Researcher: The target is an RNA polymerase sigma-70 factor of the ECF subfamily, from Flavobacteriaceae.

Target sequence: MNLCNHKTFETVYKKYSDGLYNYLYYTFGNQIEAEDVTQNVFLKLWERCKTVSLENIKSYLYTLGRNECLNIKKHEKVKIVFQKQKISDVNIESPEFNLEKNEFEQKLELVISNLKDGERQVFLMNRIDKKKYREIAEELNLSVKTIEKRMHNALVYLRTNVKEFNR

Starting minibinder: MKFILLEDSDDLSESDIELLEAIDRVVLKRPSEWSERVKSGESFDKLMRRIMGDEYDKKYKLNQ

The predicted pose of the binder on its target:
Amino acid sequence: MNLCNHKTFETVYKKYSDGLYNYLYYTFGNQIEAEDVTQNVFLKLWERCKTVSLENIKSYLYTLGRNECLNIKKHEKVKIVFQKQKISDVNIESPEFNLEKNEFEQKLELVISNLKDGERQVFLMNRIDKKKYREIAEELNLSVKTIEKRMHNALVYLRTNVKEFNR
Amino acid sequence: MKFILLEDSDDLSESDIELLEAIDRVVLKRPSEWSERVKSGESFDKLMRRIMGDEYDKKYKLNQ
Repeated sequence: MNLCNHKTFETVYKKYSDGLYNYLYYTFGNQIEAEDVTQNVFLKLWERCKTVSLENIKSYLYTLGRNECLNIKKHEKVKIVFQKQKISDVNIESPEFNLEKNEFEQKLELVISNLKDGERQVFLMNRIDKKKYREIAEELNLSVKTIEKRMHNALVYLRTNVKEFNR
Repeated sequence: MKFILLEDSDDLSESDIELLEAIDRVVLKRPSEWSERVKSGESFDKLMRRIMGDEYDKKYKLNQ
């Protein structure tokens, strides 16, 4: 497959953009930023389509997404404080958090966003994309044992940080 | 449906299962408009217009 081919690139976009979007959504807590970063990541993939191997596309996409996330989070710390001081209870920055979710569900979203990056990635691939550990391992080019450990660590973190399930 | 798509080796308590069910309800409520725009091709078209500008529509959309 030639990633610089329009049809091939569209196939890759349709295959991976939902998973990347979901990861970024729970990283930012903001639909608009998750959409923008997803688009920017694929723009960079297109610009580098001659140098990125098809075997490494998924890991490359998540690397680009993590880097963009880190840069935006540094900038948004100032914006987040500003928004909390305004009457933006409608939460224009994060309309997803205003989908009539109860406080418990909002807590779960926050705890998911605080998972370590690799743990959140594996966890969301399993829970949203319904992928088995072997499928995740193949896509991320990691051992199944690594996937098992990341899932275990994610579950431990969630149990510890959600009061209703913490012993 | 198998909400528990974990490996057979995972030891899950009843409270773990309840936690996973609660998490699944939360993540399934995420905004679905993105996925619909991907399925429709709208999201990809938006990206390609950023890449190619007006030439995208001339080459792939207006000459169907």

Modeller: All structures and binding outcomes here are predictions, with no experiment behind them.

Researcher: What happens with valine in place of Ser43, in the binder's second helix?

Modeller: Predicted binding is improved, and this becomes the parent sequence. Serine hydrogen-bonds to target Tyr13 and Gln39. Valine gives up those side-chain bonds but keeps the Tyr13 packing and the backbone bond to Gln39. A nonpolar branch probably suits the aromatic ring better, though contacts also change elsewhere, including a new salt bridge from binder Arg30 to target Glu109.

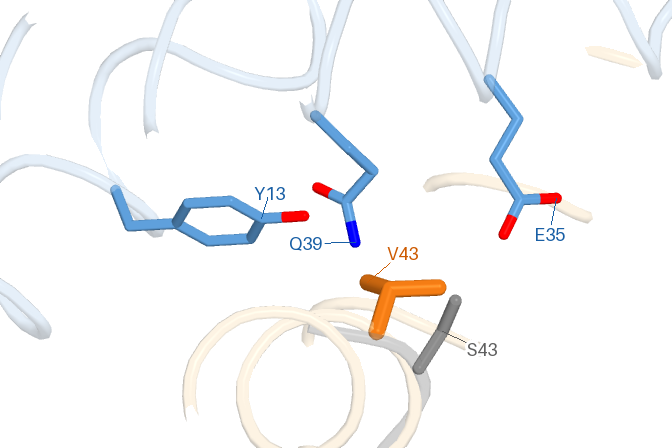
Ser43 (gray, overlaid on the new pose) and its replacement valine (orange), with target Tyr13, Glu35 and Gln39 (blue). Only one of the repeated predictions is pictured each time, with dashes for its possible hydrogen bonds; the description keeps to bonds found in a majority of the models.

Researcher: And aspartate in place of that Val43?

Modeller: It is expected to hurt badly, so valine stays. Aspartate hardly reaches target Tyr13 and Gln39, and the backbone bond disappears, as does the Arg30 salt bridge. A carboxylate is probably too costly to shield from water here.

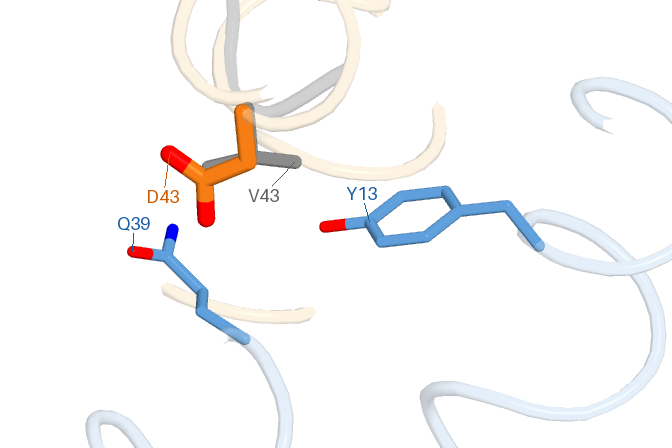
Aspartate replacing Val43, overlaid near target Tyr13 and Gln39.

Researcher: What about histidine in place of Trp34, in the first helix?

Modeller: Predicted binding is sharply reduced. Tryptophan lies against target Asp18, Tyr21, Glu35 and Thr38 and bonds to the Ser17 backbone. Histidine touches Ser17 and Tyr21 and bonds to Asp18, but loses Glu35 and Thr38. Its smaller ring seems unable to span the site.

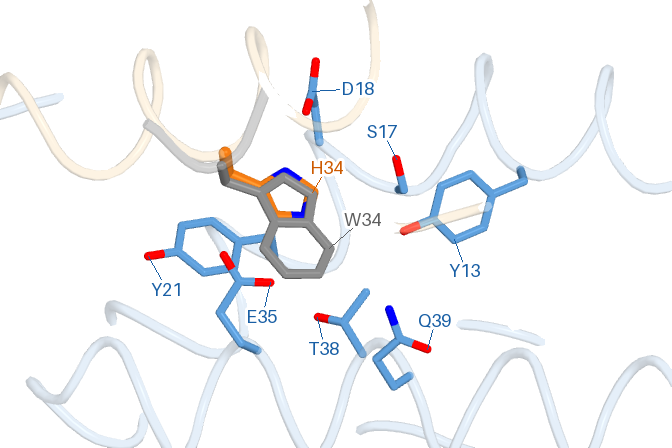
Histidine replacing Trp34, with target Ser17, Asp18, Tyr21, Glu35 and Thr38.

Researcher: Does tryptophan in place of Asp24, on the same helix, matter?

Modeller: Predicted binding is essentially unchanged. A salt bridge to target Arg127 gives way to packing against Ile112, Leu124 and Ile128. The pose shifts and binder Leu19 and Leu20 lose contacts, which may offset the new burial. The parent keeps aspartate.

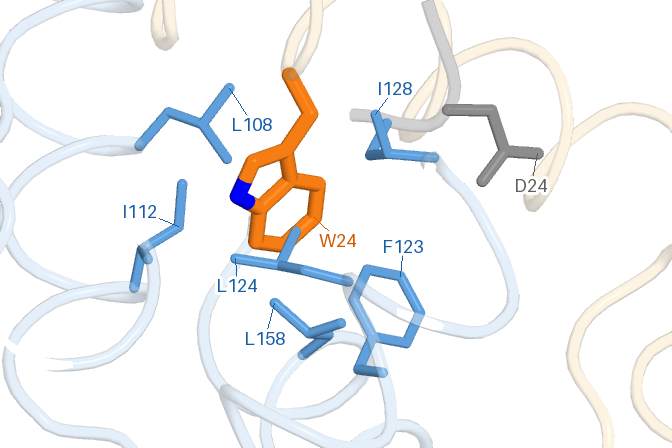
Tryptophan replacing Asp24, overlaid near target Ile112, Leu124 and Ile128.

Researcher: Suppose the binder has alanine in place of Val43.

Modeller: That is expected to hurt. Alanine retains both the packing on target Tyr13 and the backbone bond to Gln39, so its partners alone don't explain the drop. A lone methyl may cover the ring less fully, and binder Lys46 also loses its salt bridge to target Glu35.

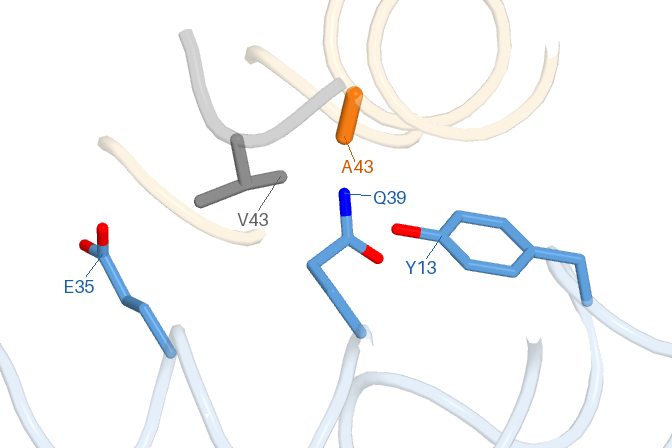
Alanine replacing Val43, with target Tyr13, Glu35 and Gln39.

Researcher: One helical turn along, how does asparagine in place of Leu47 fare?

Modeller: Predicted binding is greatly reduced. Leucine nestles among target Phe9, Tyr13, Gln39, Phe42 and Leu43, whereas asparagine reaches only Leu43. The side chains are similar in size, which suggests that this largely hydrophobic pocket disfavors the polar amide.

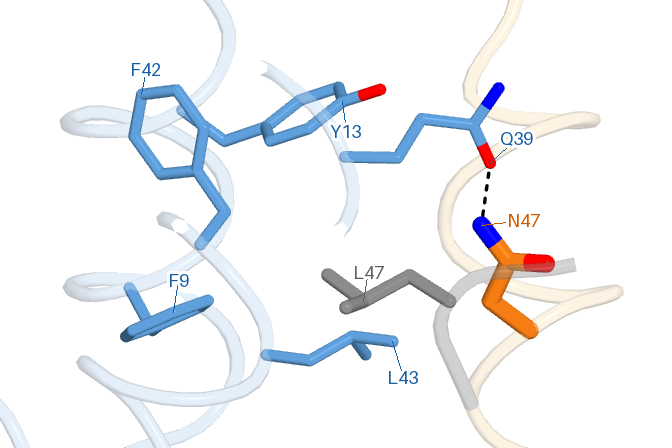
Asparagine replacing Leu47, with target Phe9, Tyr13, Gln39, Phe42 and Leu43.

Researcher: And serine in place of Phe44, on that helix too?

Modeller: This substitution is expected to hurt severely. The phenyl ring covers target His6, Phe9, Glu10 and Tyr13, and serine keeps only Tyr13. Binder Ile51 and Met52 pick up contacts with that patch, but apparently cannot replace the broad aromatic surface.

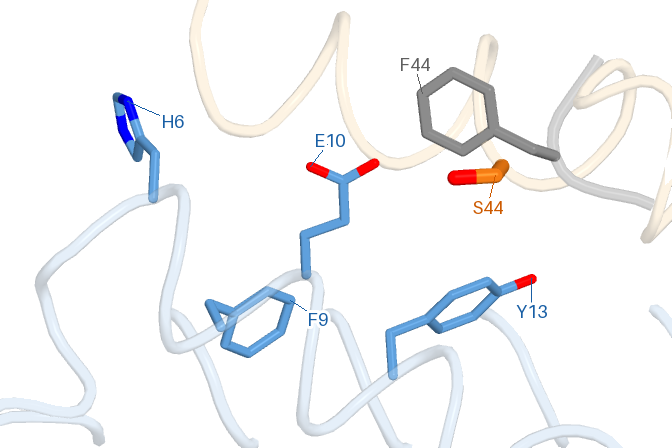
Serine replacing Phe44, with target His6, Phe9, Glu10 and Tyr13.

Researcher: What does leucine in place of Pro31 do in the first helix?

Modeller: Predicted binding is improved, and leucine joins Val43 in the new parent sequence. Proline touches only target Asn22, while leucine also reaches the rings of Tyr21 and Tyr25. That packing is a likely reason, and leucine restores a backbone NH that may steady the helix. Farther away, binder Phe3 and Ile4 gain contacts with target His152.

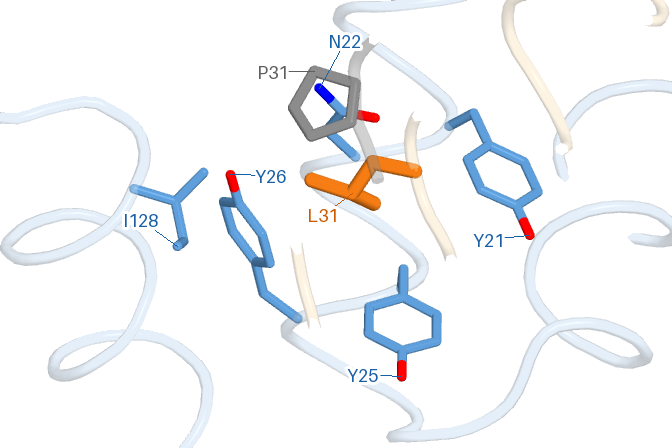
Leucine replacing Pro31, with target Tyr21, Asn22 and Tyr25.

Researcher: In the binder's N-terminal loop, what comes of asparagine in place of Leu6?

Modeller: Predicted binding stays about the same, so the parent is retained. Leucine rests against target Phe123, Met151 and Leu155, with a backbone bond to Tyr133. Asparagine finds no stable partner, and binder Phe3 and Ile4 lose contacts too. This loop may contribute less than its contacts suggest.

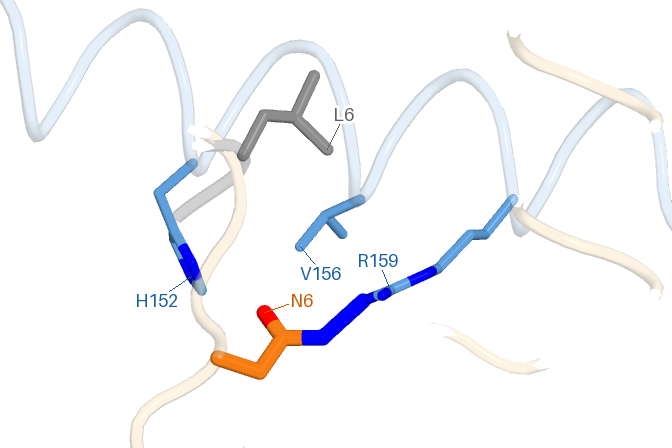
Asparagine replacing Leu6, overlaid near target His152, Val156 and Arg159.

Researcher: How about proline in place of Leu20, in the first helix?

Modeller: There is no real change in predicted binding. Leucine contacts target Phe123 and Arg127, and proline holds only Arg127. Proline usually strains a helix, and the contacts don't explain why it is tolerated here. Leucine stays.

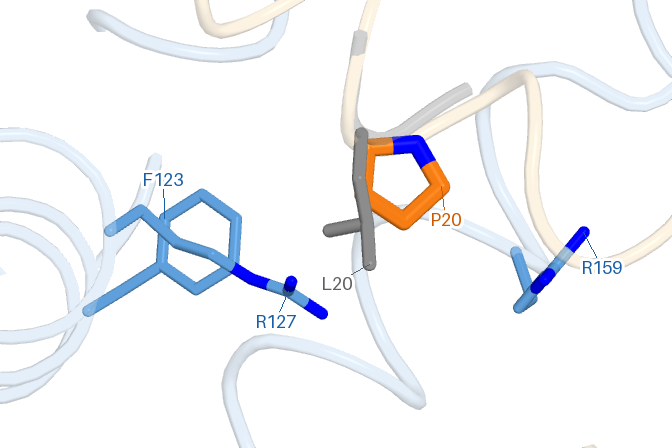
Proline replacing Leu20, with target Phe123, Arg127 and Arg159.

Researcher: What if we have valine in place of Leu47?

Modeller: It is expected neither to help nor to hurt, and is not carried forward. Valine loses target Phe9 and Phe42, keeps Tyr13 and Leu43, and touches Gln39, while binder Ile51 takes up contact with Phe9. Set beside asparagine, this suggests that nonpolar character matters more than exact size.

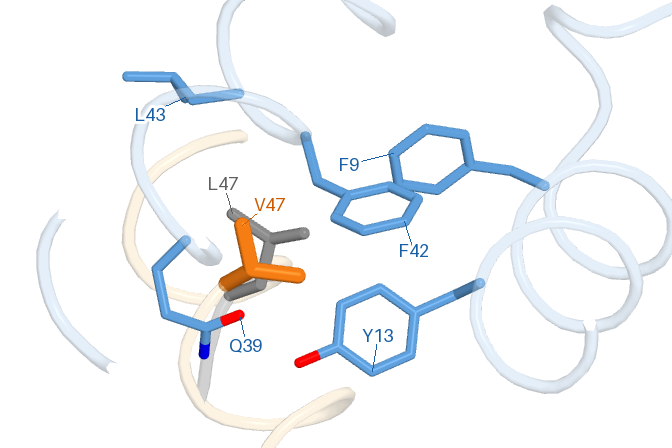
Valine replacing Leu47, with target Phe9, Tyr13, Gln39, Phe42 and Leu43.

Researcher: And lysine in place of Arg30, in the first helix?

Modeller: Predicted binding is practically unchanged. Lysine reproduces the packing on target Tyr25, Gln31 and Glu109, the backbone bond to Gln31 and the salt bridge to Glu109. Either long, positive side chain seems to serve, and arginine remains.

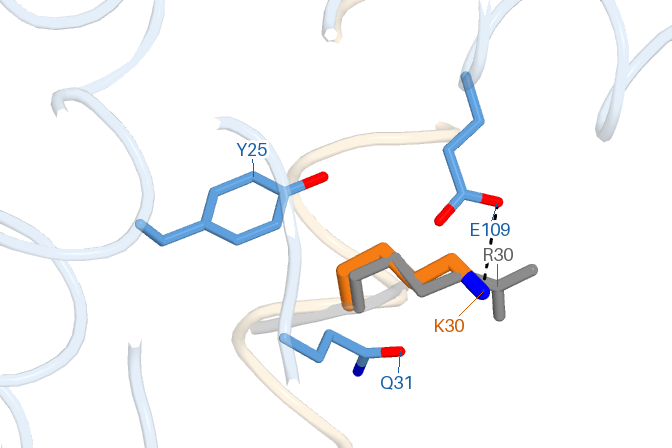
Lysine replacing Arg30, with target Tyr25, Gln31 and Glu109.

Researcher: Back in the loop, what about tyrosine in place of Leu6?

Modeller: The parent stands, with predicted binding much the same. Tyrosine leaves the hydrophobic patch at target Phe123, Met151 and Leu155 and merely grazes Asn126. As with asparagine, giving up that patch appears to cost little.

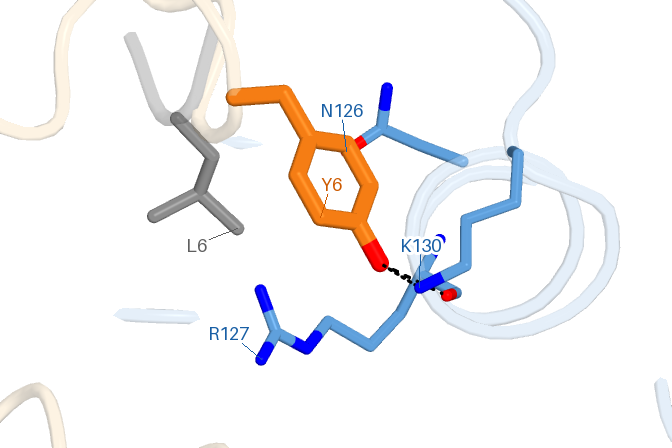
Tyrosine replacing Leu6, overlaid near target Asn126, Arg127 and Lys130.

Researcher: What is the effect of glutamate in place of Leu47?

Modeller: Predicted binding is heavily reduced. Glutamate contacts only target Gln39, abandoning Phe9, Tyr13, Phe42 and Leu43, and binder Trp34 loses its bond to target Asp18. Those nonpolar surfaces offer a charge little to replace water, which fits the asparagine and valine results.

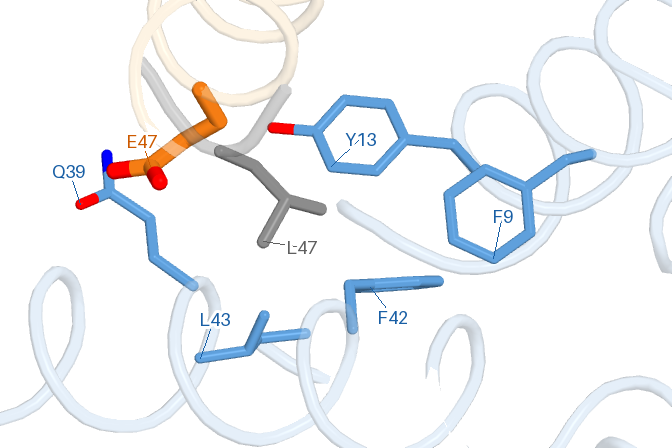
Glutamate replacing Leu47, with target Phe9, Tyr13, Gln39, Phe42 and Leu43.

Researcher: How does methionine in place of Leu19 compare, early in the first helix?

Modeller: It leaves predicted binding about level. Both side chains lie against target Leu158, Arg159 and Val162, so the flexible methionine seems an equivalent hydrophobic filler. The parent keeps leucine.

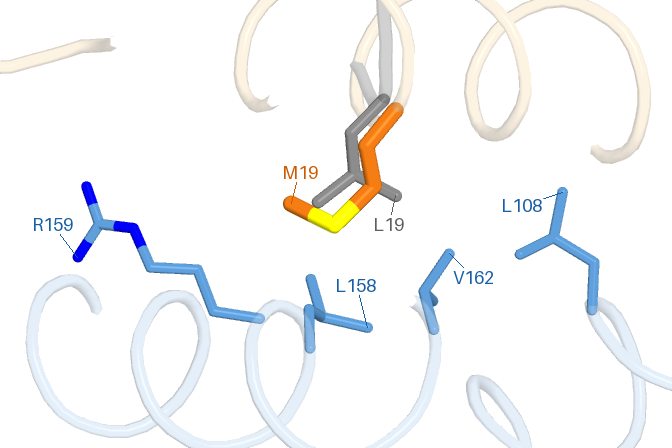
Methionine replacing Leu19, with target Leu158, Arg159 and Val162.

Researcher: And next door, tryptophan in place of Leu20?

Modeller: Predicted binding is roughly unchanged, so leucine is kept. Tryptophan adds target Leu155 and Leu158 to the Phe123 and Arg127 contacts, while binder Ile4 and Leu5 lose some of theirs. Since proline is also tolerated, side-chain size seems to count for little here.

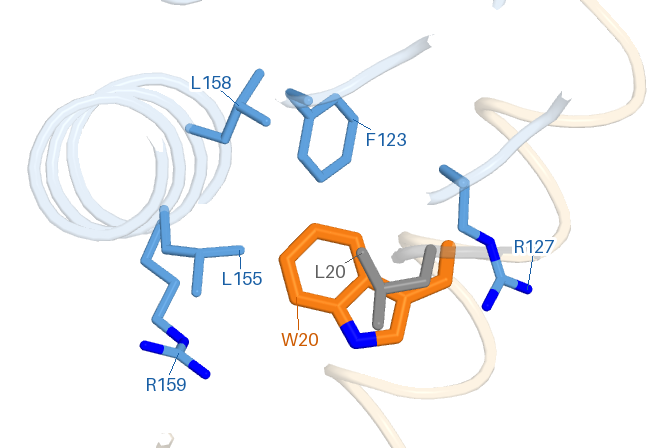
Tryptophan replacing Leu20, with target Phe123, Arg127, Leu155 and Leu158.

Researcher: What follows from methionine in place of Ile4, in the loop?

Modeller: No appreciable change in binding is expected, and isoleucine stays. It touches target His152 and Leu155 and makes a backbone bond to His152, whereas methionine has no lasting contact. That again points to a loosely held loop.

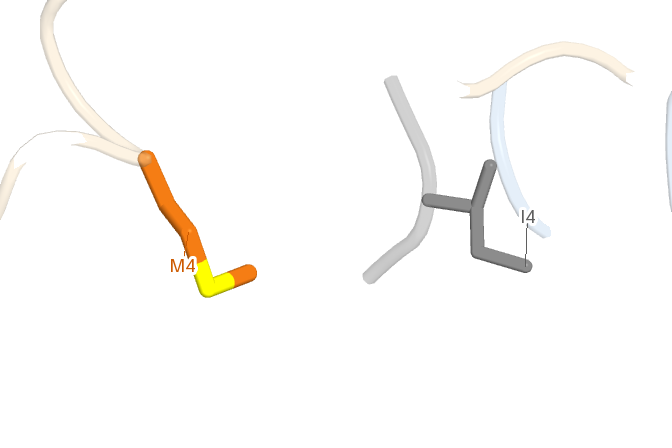
Methionine replacing Ile4, overlaid on the new pose with no target residue close enough to draw.

Researcher: What about tyrosine in place of Asp24?

Modeller: Predicted binding barely moves, leaving the parent as it is. Tyrosine trades the salt bridge with target Arg127 for packing on Ile128, which binder Leu28 stops touching. As with tryptophan, aromatic packing seems only to break even with the charge pair.

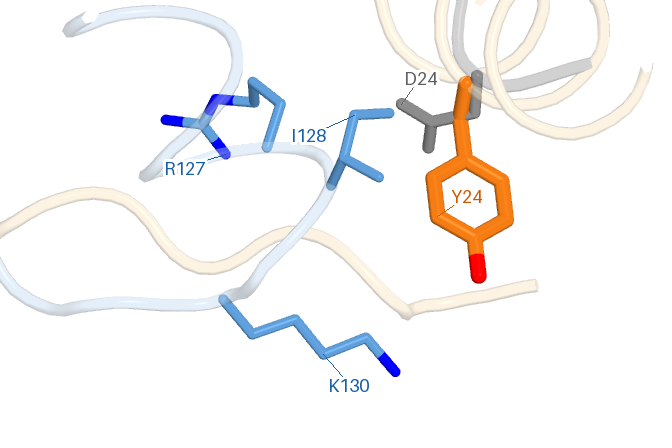
Tyrosine replacing Asp24, with target Arg127, Ile128 and Lys130.

Researcher: And tyrosine in place of Phe3, near the binder's N-terminus?

Modeller: Predicted binding is effectively unchanged, and phenylalanine stays. The ring still meets target Lys149 and His152 but loses Glu148, and the added hydroxyl finds no hydrogen-bond partner on the target.

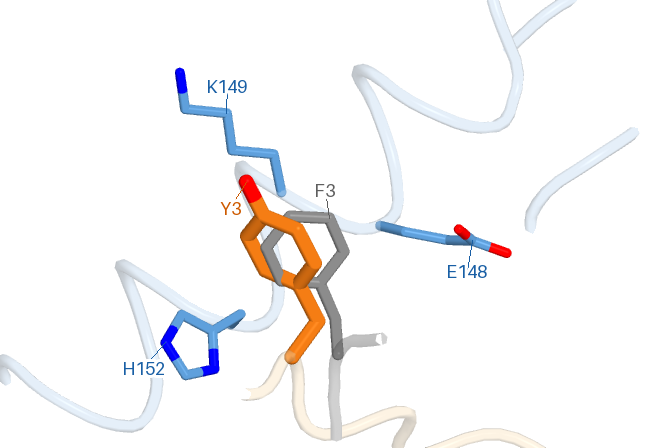
Tyrosine replacing Phe3, with target Glu148, Lys149 and His152.

Researcher: Which design comes out best overall?

Modeller: The one with valine in place of Ser43 and leucine in place of Pro31. Its predicted binding is greatly improved over the start, and its interface is modelled with confidence.

Final sequence: MKFILLEDSDDLSESDIELLEAIDRVVLKRLSEWSERVKSGEVFDKLMRRIMGDEYDKKYKLNQ

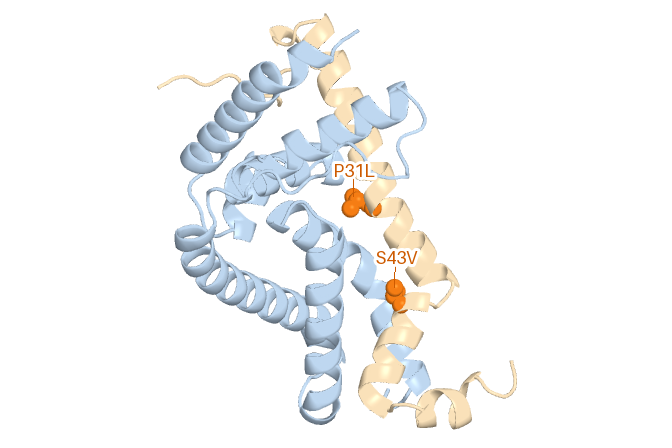
The final complex, target pale blue and binder pale orange, with the substituted Leu31 and Val43 as orange spheres.

Researcher: So what does this target want from a binder?

Modeller: The predictions favor close, largely nonpolar packing on the target's N-terminal helices. In the binder, that means a broad ring like tryptophan at 34, across target Asp18, Tyr21, Glu35 and Thr38, and phenylalanine at 44, over His6, Phe9 and Tyr13. Position 47 does best with leucine or valine in the pocket by target Tyr13 and Leu43. Valine at 43 suits target Tyr13, and leucine at 31 suits Tyr21 and Tyr25.

Arginine and lysine are equally acceptable at binder position 30, facing target Glu109. Binder positions 3, 4, 6, 19, 20 and 24, which face the target's C-terminal region, tolerate the substitutions tried without a predicted gain. The predictions argue against shrinking the rings at 34 and 44, putting alanine or a negative charge at 43, and placing a polar or charged side chain at 47.